The starting design was a 70-residue minibinder, two helices joined by a short loop, set against the terminase small subunit.

Target sequence: MNDVQGWVEAEHIQSEPVTGRMRAHVLEAIEAADHLEITDDAAVELALQLAEIIDNARDSGDPAAFEKTSFGPMPTLHKVLTSLGLNPEGRQKLNLDSGEDNDEW

Starting binder: NIIERLKELIRTVIRMLMRMLEAVREEAREIIRSGRAGRESLEDIMRRRRIKRALRRRIRRLKRLIKALN

Folding the sequences together gives this model.
């Protein structure tokens, strides 16, 4: 009996019926950001690709495949999001929340 | 005065560009809200990024022009 897989399936209830969840979150962050430049396009594509890799592993239903994303794709995606200023740590490092909103025109 | 009339024309263009930019942003939010974000092609995502970037660049340049006319 696979009670461990039953537990994993119960954990999926929280994210059900979600496929492509990581890619959707990354896209939402990219679309909300106004600070990204054309020179960030390679990193943007990488972030979307890493998110897709993670989503494919999660959506496969293979817990071992999803667990493996913690050793490469997940930390790499975090680094890319941070470097792009798309998470709290990244926004802080790039000083995006400093309130340089002084557009008098 | 001619300068003030030119500034106001530029502000009108800026407001139009800002409305266009917001319309593009709303389209993206609708794609995400409707659950299509996982299926949207990279080509379409990057095209939308290029459009938004062009609009922001034009707005920024026009804002600088108004400041230069002051």
């Amino acid at each position: 009996m696979n009670d461990v897989q039953g537990w994993v399936e119960a954990e999926h209830i929280q994210s059900e019926p979600v496929t492509g969840r990581m890619r959707a979150h990354v896209l939402e962050a990219i679309e909300a950001a106004d600070h990204l430049e054309i020179t960030d396009d390679a990193a943007v594509e990488l972030a979307l690709q890493l998110a897709e890799i993670i989503d494919n592993a999660r959506d496969s239903g293979d817990p071992a495949a999803f667990e493996k994303t913690s050793f490469g794709p997940m930390p790499t995606l975090h680094k890319v999001l941070t470097s792009l200023g798309l998470n709290p740590e990244g926004r802080q490092k790039l000083n995006l929340d400093s309130g340089e909103d002084n557009d008098e025109w | 005065n001619i300068i003030e009339r030119l500034k106001e024309l530029i502000r009108t263009v800026i407001r139009m560009l800002m409305r266009m930019l917001e319309a593009v942003r709303e389209e993206a939010r609708e794609i995400i809200r409707s659950g299509r974000a996982g299926r949207e092609s990279l080509e379409d995502i990057m095209r939308r990024r290029r459009i938004k970037r062009a609009l922001r660049r034009r707005i920024r340049r026009l804002k600088r022009l108004i400041k230069a006319l002051n």

The binder's second helix made most of the contacts. Its Leu42, Ile45 and Met46 lay against the target helices bearing Leu27, Val44 and Leu48, and its basic side chains paired with the target's Glu31, Asp34 and Asp41. The binder's loop hydrogen-bonded through its backbone to the target's Arg23, while the far ends of both helices met the target's terminal Trp105. All structures and binding outcomes here were computed, and none was measured.

Round 1 put isoleucine in place of the binder's Arg53, which had rested on the target's Glu37 and Ile38 and formed a salt bridge with Asp41. The model suggested higher affinity, and the variant became the running best. Ile53 kept the packing without the salt bridge, while the binder's Arg50 gained contact with Ile38 and its Arg56 bonded to the backbone of Leu36. A compact hydrophobic side chain probably suited this partly nonpolar loop better than a long, charged one.

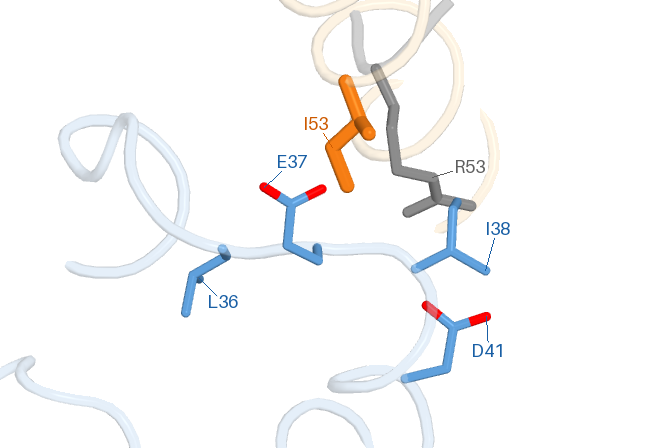
Isoleucine in place of Arg53 near the target's Leu36, Glu37, Ile38 and Asp41, with the old side chain gray, the new one orange and target residues blue. In every panel, a dashed line is a polar contact in that particular model; some don't hold up in repeat predictions, and the text doesn't count them.

Round 2 tried asparagine in place of the binder's Asp44, which had no steady contact with the target. The prediction was a neutral change, and it was not kept. Asn44 also stayed clear, so this charge seemed to matter little, although a distant salt bridge appeared between the binder's Lys67 and the target's Asp103.

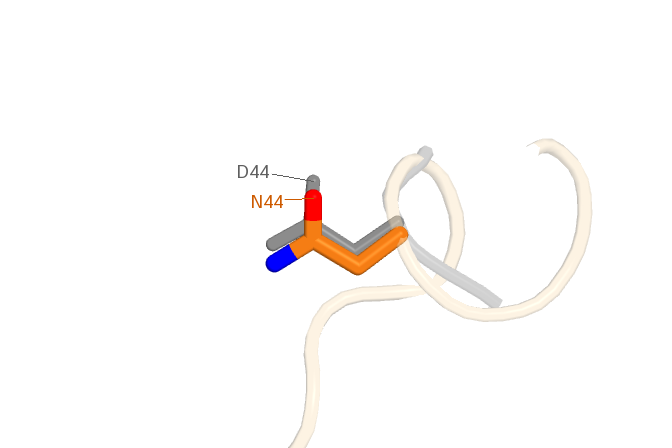
Asparagine in place of Asp44, with no target residue close enough to draw.

Round 3 placed serine at the binder's N-terminus in place of Asn1, another residue off the interface. The variant was predicted to bind about as strongly and was set aside. Ser1 likewise made no lasting contact.

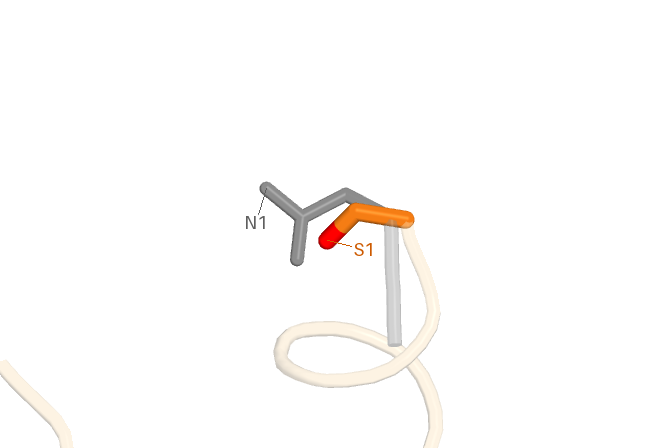
Serine in place of Asn1, with no target residue within drawing range.

Round 4 combined methionine in place of Ile2, arginine in place of Met16 and proline in place of Ser41. Of these binder residues only Ser41, in the loop, had even grazed the target, at Arg23. Together the mutations were predicted to make the binder more potent, and all were carried forward. The contacts were unchanged and did not explain the gain. Proline may have steadied the turn into the second helix, but its effect was not isolated.

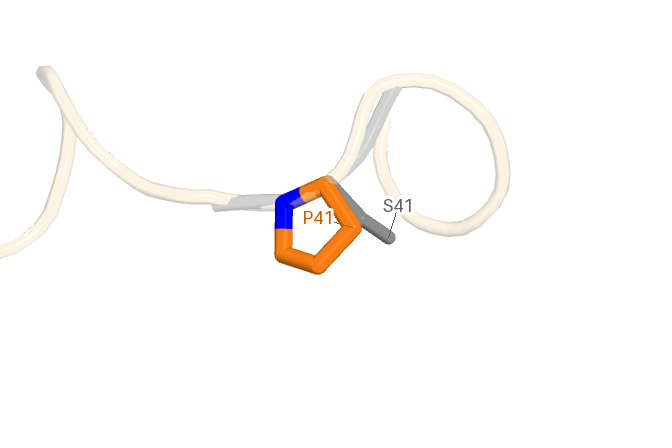
Proline in place of Ser41, with no target residue near enough to show.

Round 5 introduced methionine in place of Arg11, methionine in place of Ala37 and tyrosine in place of Leu42. Arg11 had lain against the target's Trp105, Ala37 against Ala24 with a backbone bond to Arg23, and Leu42 against Glu45. Predicted binding was greatly weakened, and the set was dropped. Met11 still met Trp105, and Tyr42 hydrogen-bonded to Glu45 and reached Leu48. Met37, however, left Ala24, and the loop lost its backbone bonds to Arg23. Added bulk around the loop may have pushed it away, though no single mutation could be blamed.

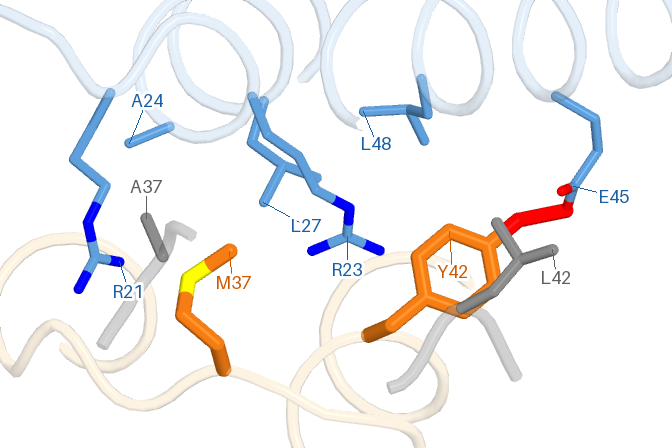
Tyrosine in place of Leu42 and methionine in place of Ala37, with the target's Arg21, Arg23, Ala24, Leu27, Glu45 and Leu48.

Round 6 tested leucine in place of the binder's Arg49, which had touched the target's Val44, bonded to the backbone of Glu37 and paired with Asp41. This binder was expected to engage the target about as tightly as the running best, which stayed unchanged. Leu49 settled against Leu36 and Val44, and the binder's Arg60 found Glu37, while Ala37 lost its bond to Arg23. Hydrophobic packing apparently made up for the polar contacts given away.

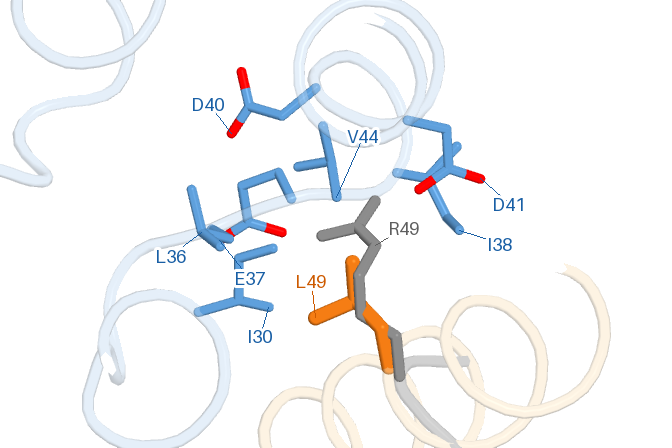
Leucine in place of Arg49 among target residues including Ile30, Leu36, Asp41 and Val44.

Round 7 again used leucine in place of Arg49, giving up the same contacts, now with arginine in place of Leu9, which was off the interface, and serine in place of Pro41, which skimmed the target's Arg23. The model suggested lower affinity, and none was retained. Leu49 nestled against Ile30, Leu36 and Val44, but the binder's Ala37 and Gly38 lost their bonds to Arg23, and Ile53 left Ile38. Since Leu49 alone had been neutral, a looser loop or a charge disturbing the binder's own helix packing was the likelier cause.

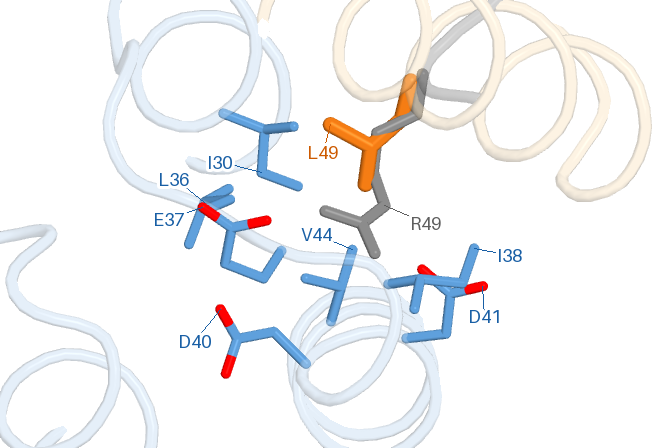
Leucine in place of Arg49, shown with target residues including Ile30, Leu36, Glu37 and Val44.

Round 8 put valine in place of the binder's Ile66, which only brushed the target's Trp105. The model rated this a neutral change, and it was not adopted. Val66 sat against the tryptophan, while Ala37 lost its bond to Arg23. Either branched hydrophobic residue seemed adequate here.

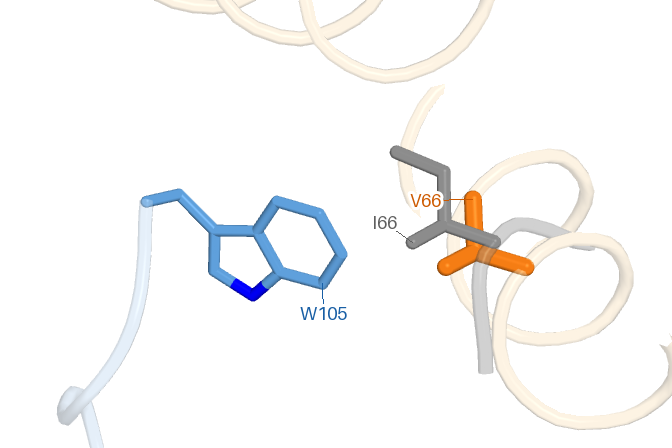
Valine in place of Ile66 beside the target's Trp105.

Round 9 brought tyrosine in place of Ala28, tyrosine in place of Arg50 and valine in place of Ile53. Ala28 had touched the target's Glu31, Arg50 had lain on Ile38 and paired with Asp41, and Ile53 had covered Glu37 and Ile38. The variant was predicted to bind far less strongly and was discarded. Tyr28 reached Leu27 as well as Glu31, but Tyr50 and Val53 held only Ile38, and the binder's Ile32 came off Glu28. Crowding at position 28, the lost salt bridge and thinner packing at 53 were all plausible contributors.

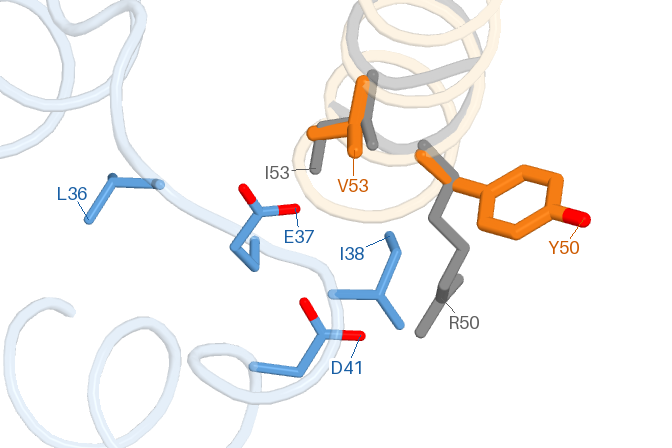
Valine in place of Ile53 and tyrosine in place of Arg50, with the target's Leu36, Glu37, Ile38 and Asp41.

Round 10 tried arginine in place of the binder's Lys67, which in the running best paired with the target's Asp103. Modelled potency was about equal, so lysine stayed. Arg67 held no steady contact, suggesting that this salt bridge to the target's tail contributed little.

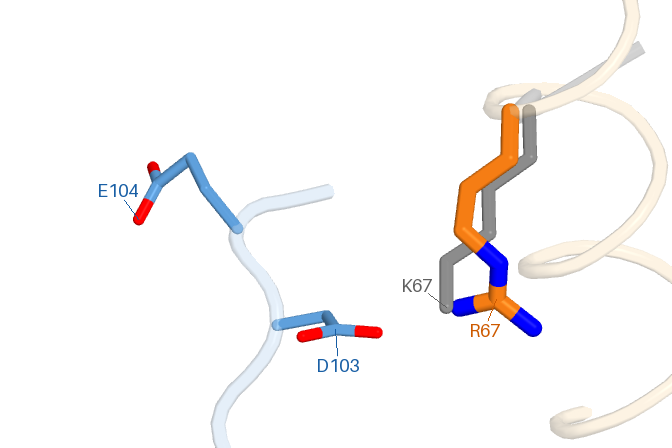
Arginine in place of Lys67 near the target's Asp103 and Glu104.

Round 11 made a single mutation, isoleucine in place of the binder's Ala37, the loop residue against the target's Ala24 and Arg23. Predicted binding was sharply weakened, and alanine remained. Ile37 touched Ala24 and Leu27 but lost the bond to Arg23, and the binder's Leu42, Ile45 and Arg48 lost packing against Glu45, Leu48 and Glu31, respectively. That bond had also vanished in neutral variants, so the likelier problem was bulk wedging the helices apart, which would fit Met37 too.

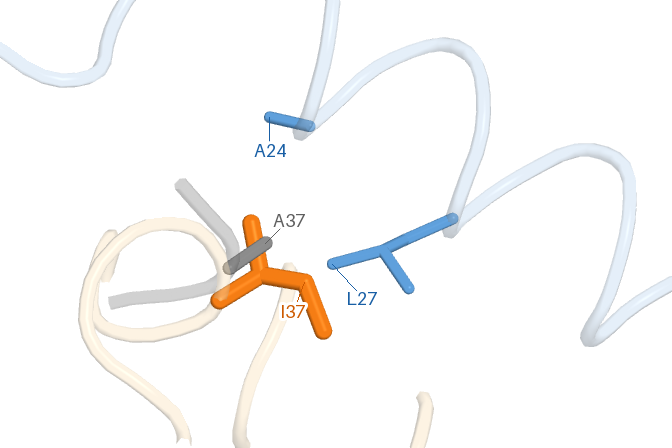
Isoleucine in place of Ala37 beside the target's Ala24 and Leu27.

Round 12 combined leucine in place of Ile10, glycine in place of Ala28 and arginine in place of Lys52. Ile10 had been clear of the target, whereas Ala28 touched its Glu31 and Lys52 bound both that residue's backbone and its carboxylate. This binder was expected to engage as tightly as the running best and did not replace it. Leu10 stayed clear and Gly28 scarcely reached Glu31, but the binder's Ile32 gained contact there. Arg52 kept the salt bridge and bonded to the backbone of Ile30, so either basic residue appeared to serve.

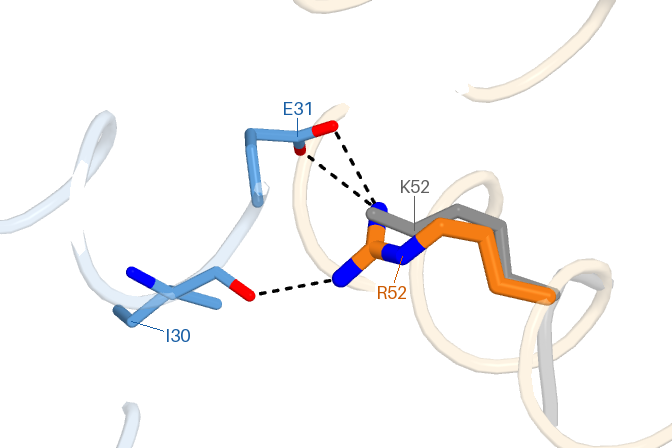
Arginine in place of Lys52 with the target's Ile30 and Glu31.

Round 13 introduced histidine in place of Ala28, asparagine in place of Arg49 and tyrosine in place of Arg56. Ala28 had met the target's Glu31, Arg49 its Glu37, Asp41 and Val44, and Arg56 the backbone of Asp34 and Leu36. The model suggested far lower affinity, and the set was rejected. The binder could not be placed reliably, leaving no contacts to interpret. Asparagine presumably offered neither arginine's reach nor leucine's hydrophobic surface, but the other mutations could have mattered as much.

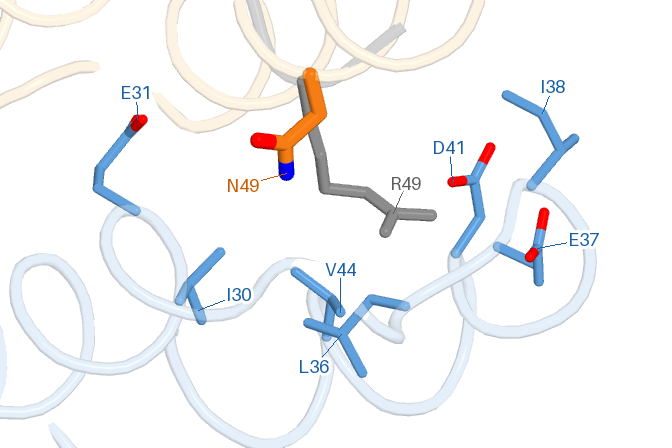
Asparagine in place of Arg49, with the variant laid onto the earlier design's pose near target residues including Leu36, Asp41 and Val44.

Round 14 joined tyrosine in place of Arg15 and valine in place of Ile31 with leucine in place of Arg49. Arg15 had grazed the target's Trp105, Ile31 had no steady contact, and Arg49 had held Glu37, Asp41 and Val44. The prediction was a better binder, and it became the running best. Tyr15 lay against Trp105, Val31 brushed Leu27, and Leu49 fitted against Ile30, Leu36 and Val44. The binder's Ile53 gained Leu36 and its Arg60 paired with Glu37. Because Leu49 alone had been neutral, the gain probably needed its companions, perhaps through aromatic packing on the tryptophan.

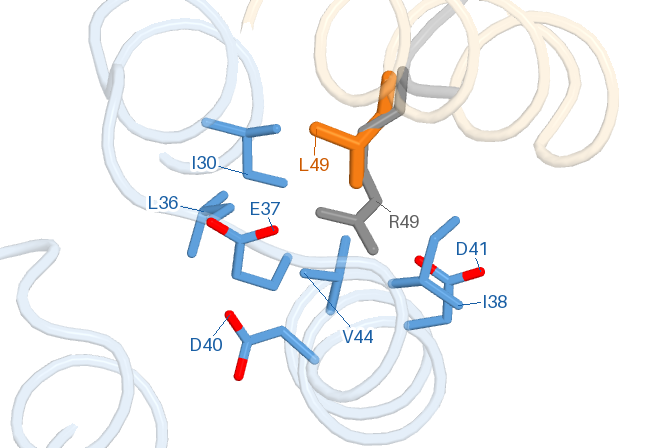
Leucine in place of Arg49, with surrounding target residues including Ile30, Leu36, Ile38 and Val44.

Round 15 put valine in place of Leu42, arginine in place of Leu49 and arginine in place of Ile53. Leu42 had touched the target's Glu45, Leu49 its Ile30, Leu36 and Val44, and Ile53 its Leu36 and Glu37. The variant was predicted to bind less strongly and was not kept. Val42 still met Glu45, and Arg49 retained the packing. Both new arginines paired with Asp41, but the binder's Arg50 lost Asp41 and Ile38, and Arg56 lost its bond to Asp34. The arginines may have competed for one carboxylate, consistent with round 1, though Val42 could have contributed.

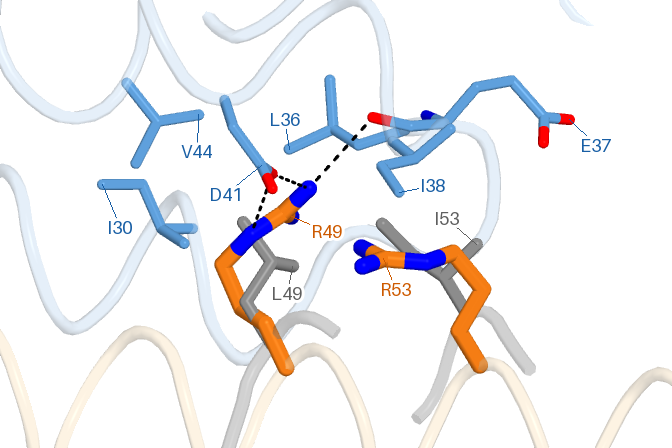
Arginine in place of both Leu49 and Ile53, among the target's Ile30, Leu36, Glu37, Ile38, Asp41 and Val44.

Round 16 combined proline in place of Met18, aspartate in place of Lys52 and leucine in place of Arg56. Met18 had rested on the target's Trp105, Lys52 had bound Glu31, and Arg56 had bonded to the backbone of Asp34 and Leu36. The mutations were predicted to leave the binder far less potent and were dropped. No dependable binding arrangement emerged. Proline could have broken the first helix, aspartate could have repelled Glu31, and leucine's side chain could not donate hydrogen bonds, but their effects were not separated.

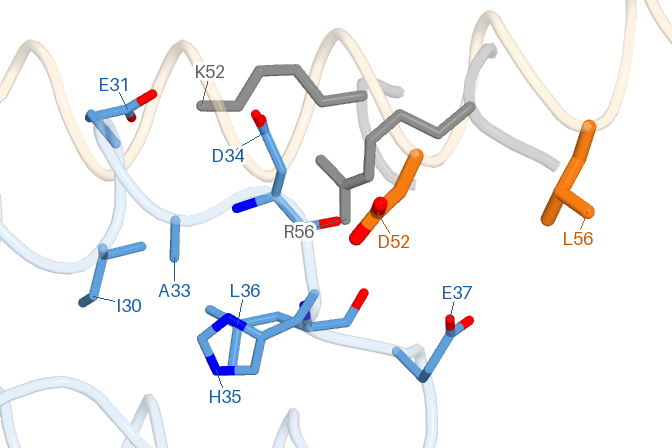
Leucine in place of Arg56 and aspartate in place of Lys52, with the variant laid onto the earlier design's pose beside target residues including Glu31, Asp34 and Leu36.

The best design overall came from round 14 and carried Met2, Tyr15, Arg16, Val31, Pro41, Leu49 and Ile53. Its interface was modelled with confidence, and it was predicted to bind far better than the start.

Final binder: NMIERLKELIRTVIYRLMRMLEAVREEAREVIRSGRAGREPLEDIMRRLRIKIALRRRIRRLKRLIKALN

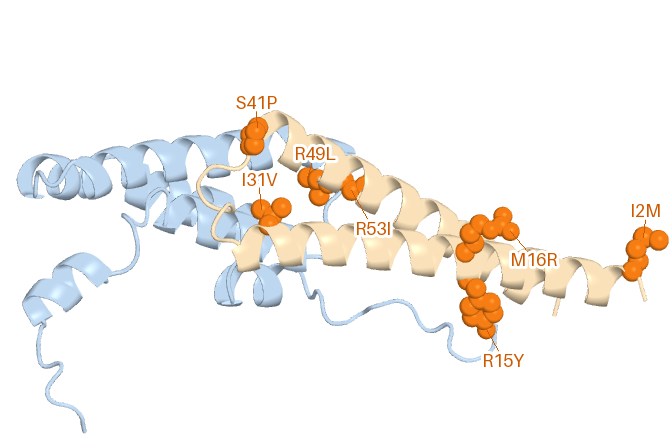
The whole final complex, with the target pale blue, the binder pale orange and side chains that differ from the start as orange spheres.

The predictions favored a hydrophobic center with basic residues around it. The binder's Leu42, Ile45 and Met46 covered the target surface around Leu27, Val44, Glu45 and Leu48. Isoleucine at binder position 53 was the only gain isolated to one mutation, while position 49, facing Ile30, Leu36 and Val44, accepted leucine or arginine. Around them, the favored design set Arg48 and Lys52 against the target's Glu31, Arg50 against Asp41, Arg57 and Arg60 against Glu37, and Arg56 along the backbone of Asp34 and Leu36. It also surrounded Trp105 with packing side chains, including Ile14, Tyr15, Met18 and Ile66.

The clearest thing to avoid was bulk at binder position 37, where a small residue let the loop lie close to the target's Arg23 and Ala24. On evidence from combined mutations only, the predictions also favored keeping Pro41 and a small residue at 28. They likewise argued against crowding arginines around the target's Asp41, placing an acid opposite Glu31, removing Arg56 or putting proline within the first helix.